The target is a DUF2283 domain-containing protein from Paenibacillus.

Target sequence: MIKYTYDRRILSIQETAAGRDVEFQIEFHEDNGLEAGLLDIQRQFDNNEVITDVMFYSYPHRKHLVVVRQDFYIDFVLALMKQRLLLSVQWE

Starting antibody Fv: VH: QVQLQQSGAEVKKPGESLKISCKGSGYSFTNYLIGWVRQMPGKGLEWMGIIYPDRSQLRYSPSFQGQVTISADKSISTAYMQWSSLKASDTAMYYCARRPANVWDDDGTPYYRGDDIWGQGTMVTVSS VL: DIQMTQSPSTLSASVGDRVTITCRASQSIGLRLAWYQQKPGKAPKLLIYQASKLQSGVPSRFSGSESGTEFTLTISSLQPDDFATYYCQQYSFFTSTFGQGTKLEIK

Folding the sequences together gives this model.
């Protein structure tokens, strides 16, 4: 299993199991430029020539829904880490 | 008046094709997903799948994957369910229902609303 | 996949009774649970969403609660209009799973 940590003052992340998907609800608590990291992740998945089933929906007030097929769960978590949105990622 | 209007009852034979419709009115169609639910005679509710018409994105229940096709035409606020070859076991009532695409509460918590408006149902009877 | 186990399957009660219907999720679903009422020949009607929030226009005698993976619909004082079949539903953006249903009958 993968476990990750993040600074809850800067962002909130909630996962919802949804059949063969994981739904991430992500909120950025300040307009401090960190949302650009999530947009960069979206561009990475959109530009990948491998078929990816990762969908991004943006809402007012720095809120986002990302629907990630389970096959890409680790890829998405590591993408968050690469953008410095997470503090740590580890195996349990 | 917010409503989902479904196409009329159908009587079909095994092997025939069928496309049924669910038209939304009185609300912004693209702000909602449309889900489909089967109810066999005397039985409970079974979720079949759901479409987000604004993005042409959808998911099927594993039990119904490959059995039906779900689609939508947002220019006429209509969702569809389609069989290429009906079976007698497809005899059932079929409902559509809307689900809000917004999953956020302005009070800062993630928030999922239920399926608040349902169509009246389309009875499909498949018999020799 | 998430399974919703609903009980009882049938419940007999009298007008004025307090009744309780339960659903248990096979795994954690947070508050993503709704309750529906269905009368014969009619589409289901949303009563409760997000485990405990009352849908607009639904009488206050209906309430929902949760503890872990167990969810409860309570009707505090049963009225003649409440004899129907009730379903719980787990839901997310792209998914749903219904319980088997509880038929509430007049005693």
């Amino acid at each position: 299993m993968i476990k990750y940590t993040y600074d809850r003052r800067i962002l909130s992340i909630q996962e919802t199991a949804a059949g063969r998907d994981v739904e991430f609800q992500i909120e950025f608590h300040e307009d401090n430029g960190l949302e650009a990291g999530l947009l960069d992740i979206q561009r990475q998945f959109d530009n990948n020539e491998v078929i990816t089933d990762v969908m991004f929906y943006s809402y007012p007030h720095r809120k986002h829904l990302v629907v990630v097929r389970q096959d890409f769960y680790i890829d998405f978590v590591l993408a968050l880490m690469k953008q410095r949105l997470l503090l740590s990622v580890q195996w349990e | 008046q917010v409503q989902l209007q479904q196409s009329g009852a159908e009587v079909k034979k095994p092997g025939e094709s069928l496309k049924i419709s669910c038209k939304g009115s009185g609300y912004s169609f693209t702000n909602y997903l449309i889900g489909w639910v089967r109810q066999m005679p005397g039985k409970g509710l079974e979720w079949m799948g759901i479409i987000y018409p604004d993005r042409s994105q959808l998911r099927y229940s594993p039990s119904f994957q490959g059995q039906v096709t779900i689609s939508a035409d947002k220019s006429i606020s209509t969702a569809y369910m389609q069989w290429s070859s009906l079976k007698a076991s497809d005899t059932a009532m079929y409902y559509c229902a809307r689900r809000p695409a917004n999953v956020w509460d302005d009070d800062g918590t993630p928030y999922y609303r239920g399926d608040d408006i349902w169509g009246q149902g389309t009875m499909v009877t498949v018999s020799s | 996949d998430i399974q919703m186990t609903q009980s009882p399957s049938t419940l007999s009660a009298s007008v004025g009774d307090r009744v309780t219907i339960t659903c248990r999720a096979s795994q954690s679903i947070g508050l993503r649970l709704a309750w529906y009422q269905q009368k014969p020949g009619k589409a289901p009607k949303l009563l409760i969403y997000q485990a405990s929030k009352l849908q607009s226009g639904v009488p206050s005698r209906f309430s929902g609660s949760e503890s872990g993976t167990e969810f409860t619909l309570t009707i505090s004082s049963l009225q003649p209009d409440d004899f129907a079949t009730y379903y719980c539903q787990q839901y997310s953006f792209f998914t749903s799973t219904f319980g088997q249903g509880t038929k509430l009958e007049i005693k």

All structures and outcomes described here come from model predictions, and none has been measured in an experiment.

## Trial 1: VH R59Y and VL F94E

With residues numbered sequentially along each chain, VH R59 in CDR-H2 forms salt bridges with target D21 and D53. VL F94 in CDR-L3 rests against target M55 and V67 while its backbone hydrogen-bonds to E23. This trial makes them tyrosine and glutamate.

The variant is predicted to bind far more weakly than the starting design, which remains the current lead. The model cannot place it reliably. Removing a positive charge and adding a negative one probably suits this acidic neighborhood poorly, and glutamate is an unlikely partner for methionine and valine.

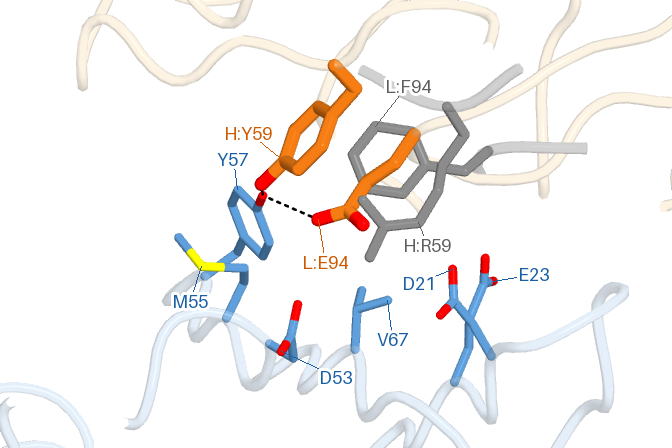
VH R59Y and VL F94E near target D21, E23, D53, M55 and V67, with old side chains in gray, new ones in orange and target residues in blue. Dashes in these pictures mark polar contacts in a single prediction; the text follows the consensus of the predictions, so the two can differ.

## Trial 2: VH W104E and VL F93R

VH W104 in CDR-H3 spreads across target Q25, I26, E27, Y59, K63 and H64. VL F93 lies against target Y57 and L65, with a backbone hydrogen bond to E23. Both become charged residues.

By the score, the result is much inferior to the current lead. No dependable pose emerges, plausibly because neither glutamate nor arginine reproduces the broad, nonpolar face of these rings.

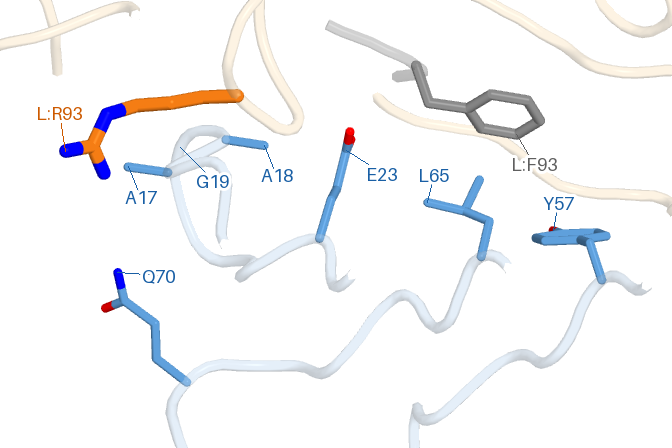
VL F93R, laid onto the earlier design's pose, near target E23, Y57 and L65.

## Trial 3: VH R59N and VL F93L

Asparagine replaces the arginine that pairs with target D21 and D53, and leucine replaces the ring beside target Y57 and L65.

Predicted binding is much weaker, and the model settles on no clear arrangement. Asparagine is short and uncharged, so it cannot form salt bridges. Leucine stays hydrophobic but lacks a flat ring. Either loss could be responsible.

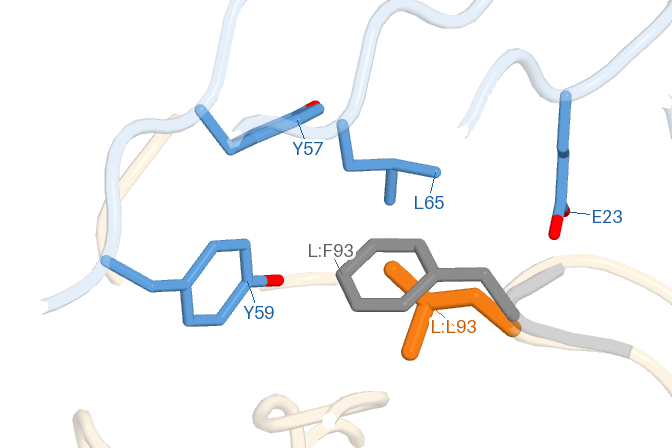
VL F93L beside target E23, Y57, Y59 and L65.

## Trial 4: VH Y52R and VL F94W

VH Y52 in CDR-H2 leans on target Y57, and here becomes arginine. VL F94, the partner of target M55 and V67, grows into tryptophan.

This pair scores as far inferior. VH R52 still reaches target Y57, but VL W94 keeps only M55, giving up V67 and the backbone bond to E23. VH R55 loses target Y57, and VH V103 loses target Q25. New contacts appear, from VH Y112 to target E23, VL I2 to G19 and VL R32 to the A17 backbone. The spread of changes suggests that the Fv shifts, perhaps to accommodate the larger ring.

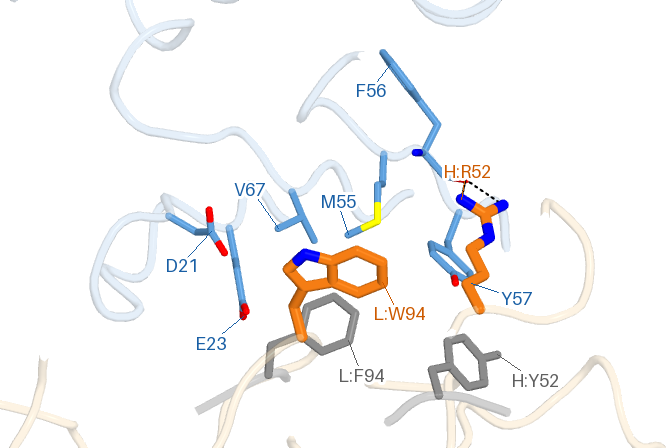
VH Y52R and VL F94W among target E23, M55, Y57 and V67.

## Trial 5: VH V103A and VL T95I

VH V103 nestles among target Q25, Y59 and L65, and its backbone hydrogen-bonds to Q25. VL T95 touches target A18. The valine shrinks to alanine and the threonine becomes isoleucine.

The design is expected to bind far more weakly. VL I95 still meets target A18, whereas VH A103 only grazes Y59 and L65 and loses the bond to Q25. An underfilled site at VH 103 is the likelier explanation, though the mutations are not tested separately.

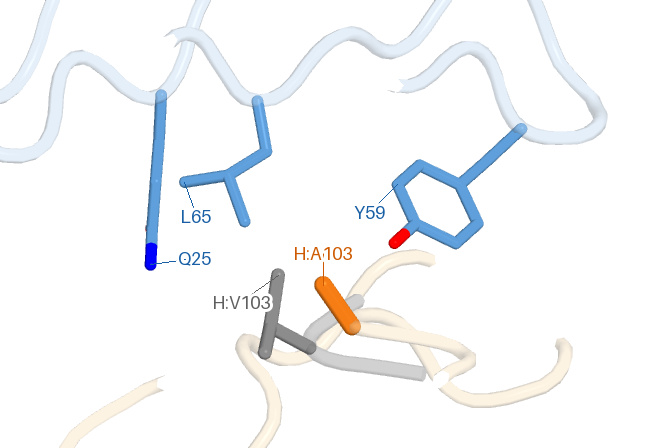
VH V103A beside target Q25, Y59 and L65.

## Trial 6: VH W104N and VL F93R

Asparagine takes over from the tryptophan that stretches from target Q25 to H64. Arginine again replaces the phenylalanine at target Y57 and L65.

The score puts this variant far below the current lead, and its placement is uncertain. A neutral residue at VH 104 does not rescue the combination from trial 2. Since both trials share VL F93R, neither shows how much the tryptophan matters alone.

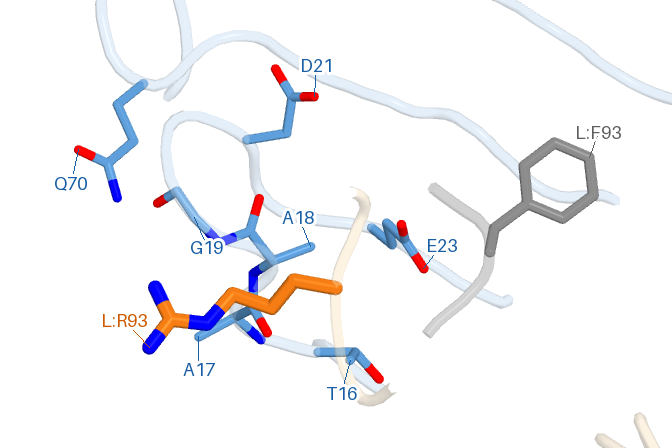
VL F93R, overlaid on the earlier design's pose, near target A17, A18, D21 and E23.

## Trial 7: VH V103P and VH Y111V

Both mutations fall in CDR-H3. Proline replaces the valine among target Q25, Y59 and L65, and valine replaces a tyrosine that only brushes Q25.

This variant is predicted to bind more tightly and becomes the current lead, carrying both mutations forward. VH P103 retains the valine's contacts, including the backbone bond, and VH V111 remains marginal. VH Y112 gains contact with target T16 and a hydrogen bond to Q25, and VH Q57 settles against target Y57, while VH W104 lets go of target I26 and E27. Proline may fill the site while stiffening the loop, although the change at VH 111 could also contribute.

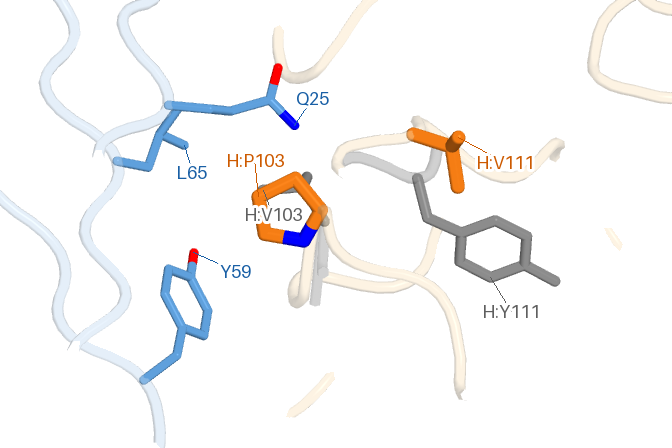
VH V103P and VH Y111V with target Q25, Y59 and L65.

## Trial 8: VL F93L and VL F94P

In the current lead, these neighboring phenylalanines together cover target M55, Y57, L65 and V67, and both backbones bond to E23. They become leucine and proline.

Binding is predicted to be far weaker, with no trustworthy pose. Both rings are gone, and proline has no backbone NH to offer a carboxylate, so the packing and the hold on target E23 may suffer together.

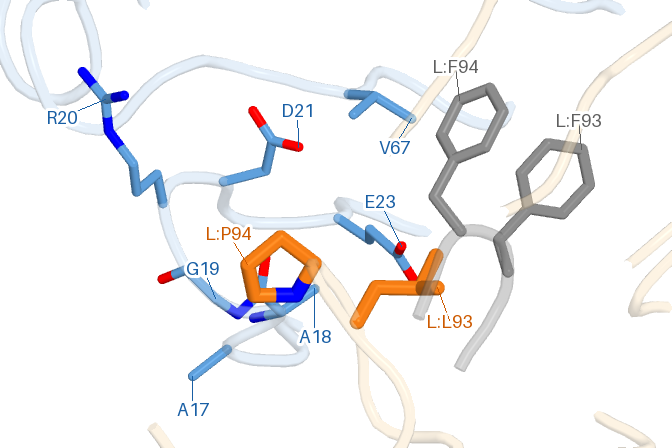
VL F93L and VL F94P, laid onto the earlier design's pose, near target D21, E23 and V67.

## Trial 9: VH R55I and VL F93N

VH R55 in CDR-H2 and VL F93 both lie against target Y57, with the phenylalanine also reaching L65. They change to isoleucine and asparagine.

The outcome is greatly inferior by the score, and the model finds no convincing complex. Arginine and phenylalanine each have a flat group suited to lying against a tyrosine, so the mutations probably strip support from target Y57.

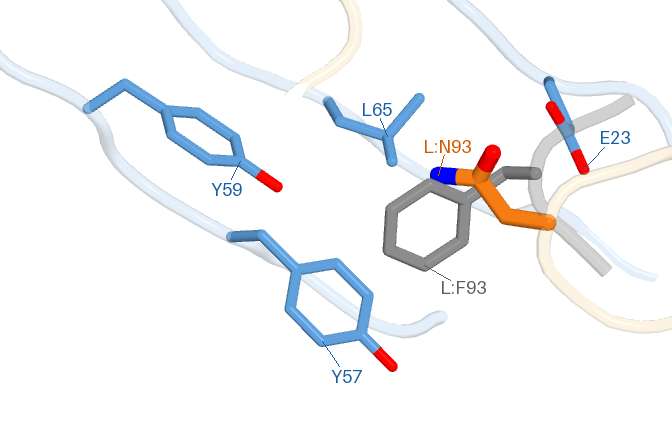
VL F93N beside target E23, Y57, Y59 and L65.

## Trial 10: VH A101F and VH P103A

VH A101 hydrogen-bonds to target Y59 through its backbone, and VH P103 sits among target Q25, Y59 and L65. This trial enlarges the former and trims the latter.

The model predicts much weaker binding. VH F101 reaches target Y57, Y59 and L65 but loses the backbone bond, and VH A103 keeps only Y59. VH N102 also leaves target Y59, and VL F94 loses its bond to target E23. The added bulk seems to displace the loops, and alanine at VH 103 again loses Q25.

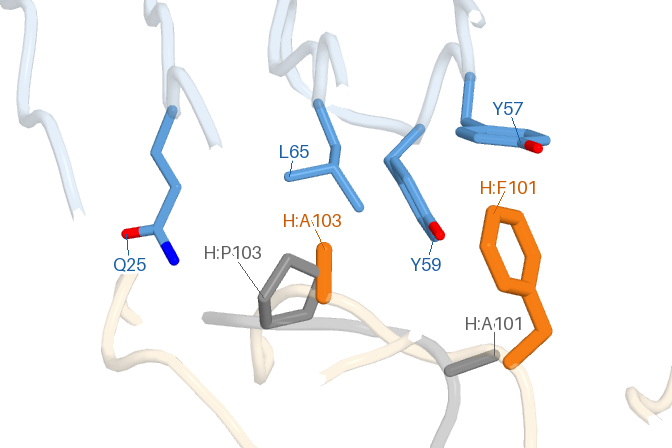
VH A101F and VH P103A among target Q25, Y57, Y59 and L65.

## Trial 11: VH Y52K and VH G108Y

Lysine replaces the tyrosine resting on target Y57. Tyrosine replaces a CDR-H3 glycine that skims target E27 and K63.

By the score this design is far inferior, and its binding mode is unresolved. Lysine gives up aromatic contact, as arginine did in trial 4. The loop may also need glycine's flexibility or small size, but no contacts are available to check either idea.

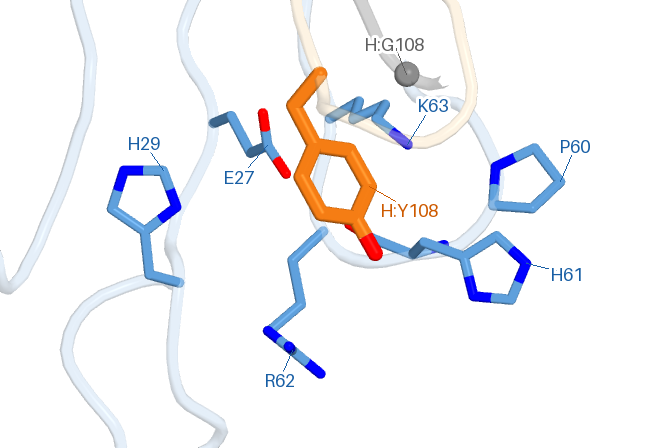
VH G108Y, overlaid on the earlier design's pose, near target E27, H61, R62 and K63.

## Trial 12: VH R59H and VL T95S

In the current lead, VH R59 pairs with target D21 and VL T95 touches target A18. They become histidine and serine.

Much weaker binding is predicted. Both new residues fall almost out of reach of their partners. VH Q57 also loses its hydrogen bond to target Y57, and VL F94 slips off target M55. Histidine is shorter than arginine and mostly neutral, which likely costs the salt bridge, while serine lacks threonine's methyl group.

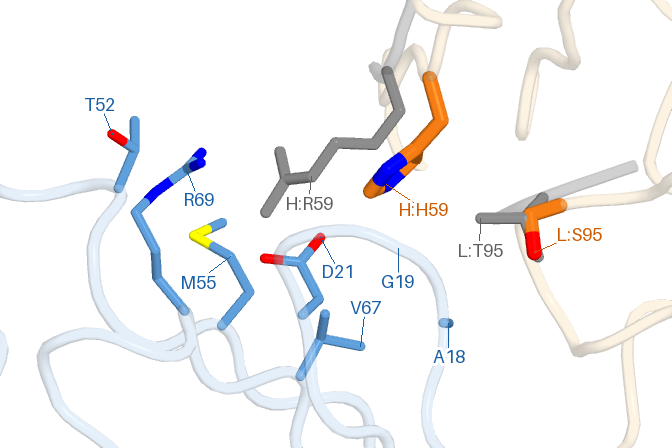
VH R59H and VL T95S near target A18, D21 and M55.

## Trial 13: VH R59W and VL F94W

Tryptophan replaces both the arginine paired with target D21 and the phenylalanine covering target M55, Y57 and V67.

The variant ranks as far inferior to the current lead and cannot be positioned with confidence. Like the other replacements at VH 59, tryptophan cannot supply arginine's charge. Large rings so close together may also crowd the site.

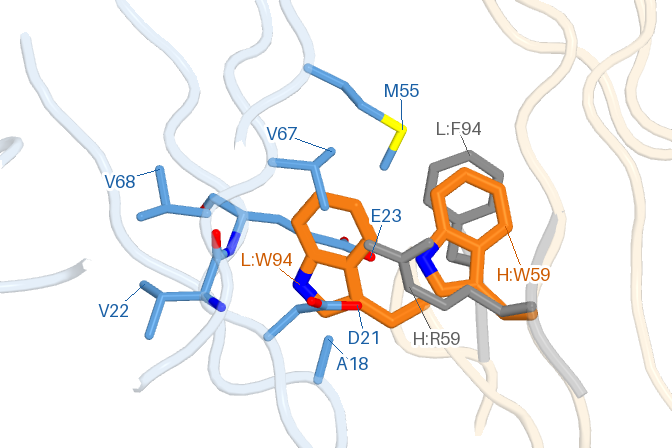
VH R59W and VL F94W, laid onto the earlier design's pose, near target D21, E23, M55 and V67.

## Trial 14: VH Q57D and VH T109N

VH Q57 in CDR-H2 touches target M55 and Y57 and hydrogen-bonds to the latter. VH T109 in CDR-H3 has no consistent target contact. They become aspartate and asparagine.

Tighter binding is predicted, so both mutations join the current lead. VH D57 keeps target M55 and the hydrogen bond but no longer packs against Y57. VH N109 still has no lasting partner, and VH W104 regains target I26. A carboxylate may accept a stronger hydrogen bond from tyrosine, but the contacts do not clearly explain the gain.

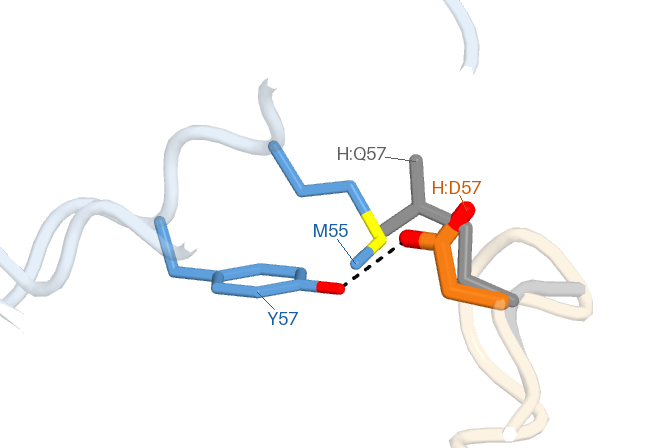
VH Q57D beside target M55 and Y57.

## Trial 15: VH D57I and VH Y112H

VH D57 touches target M55 and hydrogen-bonds to Y57. VH Y112 lies along target T16, E23 and Q25, hydrogen-bonding to E23. Isoleucine and histidine take their places.

This variant is predicted to bind far more weakly. VH I57 contacts target M55 and Y57 without a hydrogen bond. VH H112 keeps target T16 and bonds to Q25, but loses E23. VL S92 gains target A18, while VH P110 leaves target Q25 and VL F93 leaves target Y57. Extra nonpolar contact apparently cannot replace the lost polar links.

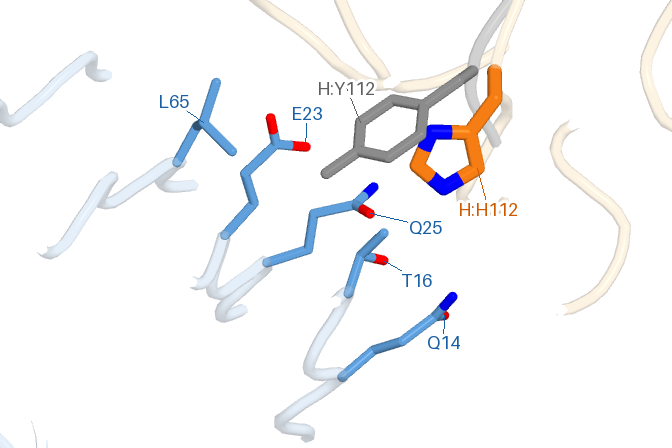
VH Y112H near target Q14, T16, E23 and Q25.

## The resulting design

The best design overall comes from trial 14. It carries VH Q57D, V103P, T109N and Y111V with VL unchanged, and is predicted to bind more tightly than the start, with a confidently modelled interface.

Final sequence: VH: QVQLQQSGAEVKKPGESLKISCKGSGYSFTNYLIGWVRQMPGKGLEWMGIIYPDRSDLRYSPSFQGQVTISADKSISTAYMQWSSLKASDTAMYYCARRPANPWDDDGNPVYRGDDIWGQGTMVTVSS VL: DIQMTQSPSTLSASVGDRVTITCRASQSIGLRLAWYQQKPGKAPKLLIYQASKLQSGVPSRFSGSESGTEFTLTISSLQPDDFATYYCQQYSFFTSTFGQGTKLEIK

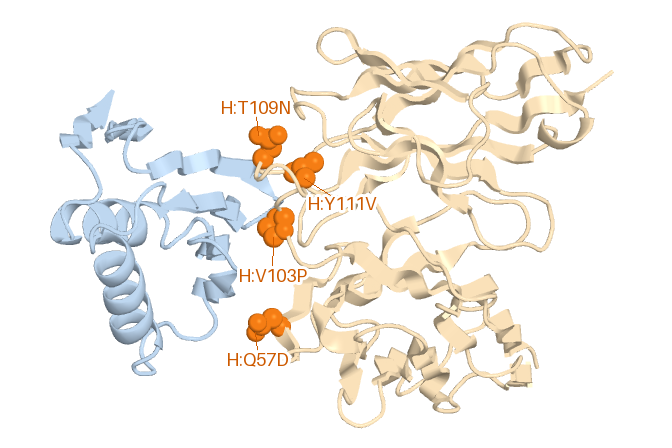
The final complex, with the target in pale blue, the binder in pale orange and side chains that differ from the start as orange spheres.

## What this target wants

Because every trial pairs mutations, these preferences are inferences. The predictions favor flat side chains over the target's strand surface around M55, Y57, L65 and V67: phenylalanines at VL 93 and 94, supported by VH Y52 and R55. They favor VH W104 across the neighboring patch, and proline or valine at VH 103 between target Q25, Y59 and L65.

The favored polar partners are arginine at VH 59 for target D21, and aspartate or glutamine at VH 57 for target Y57. Target E23 is held by VH Y112, VL S92 and the backbone of VL 93 and 94.

The predictions argue against removing the charge at VH 59, replacing the aromatic residues, shrinking VH 103 to alanine, or adding bulk at VL 94, VH 101 or VH 108. They favor designs that preserve the hydrogen bonds and close fit, even over variants that add new nonpolar contacts.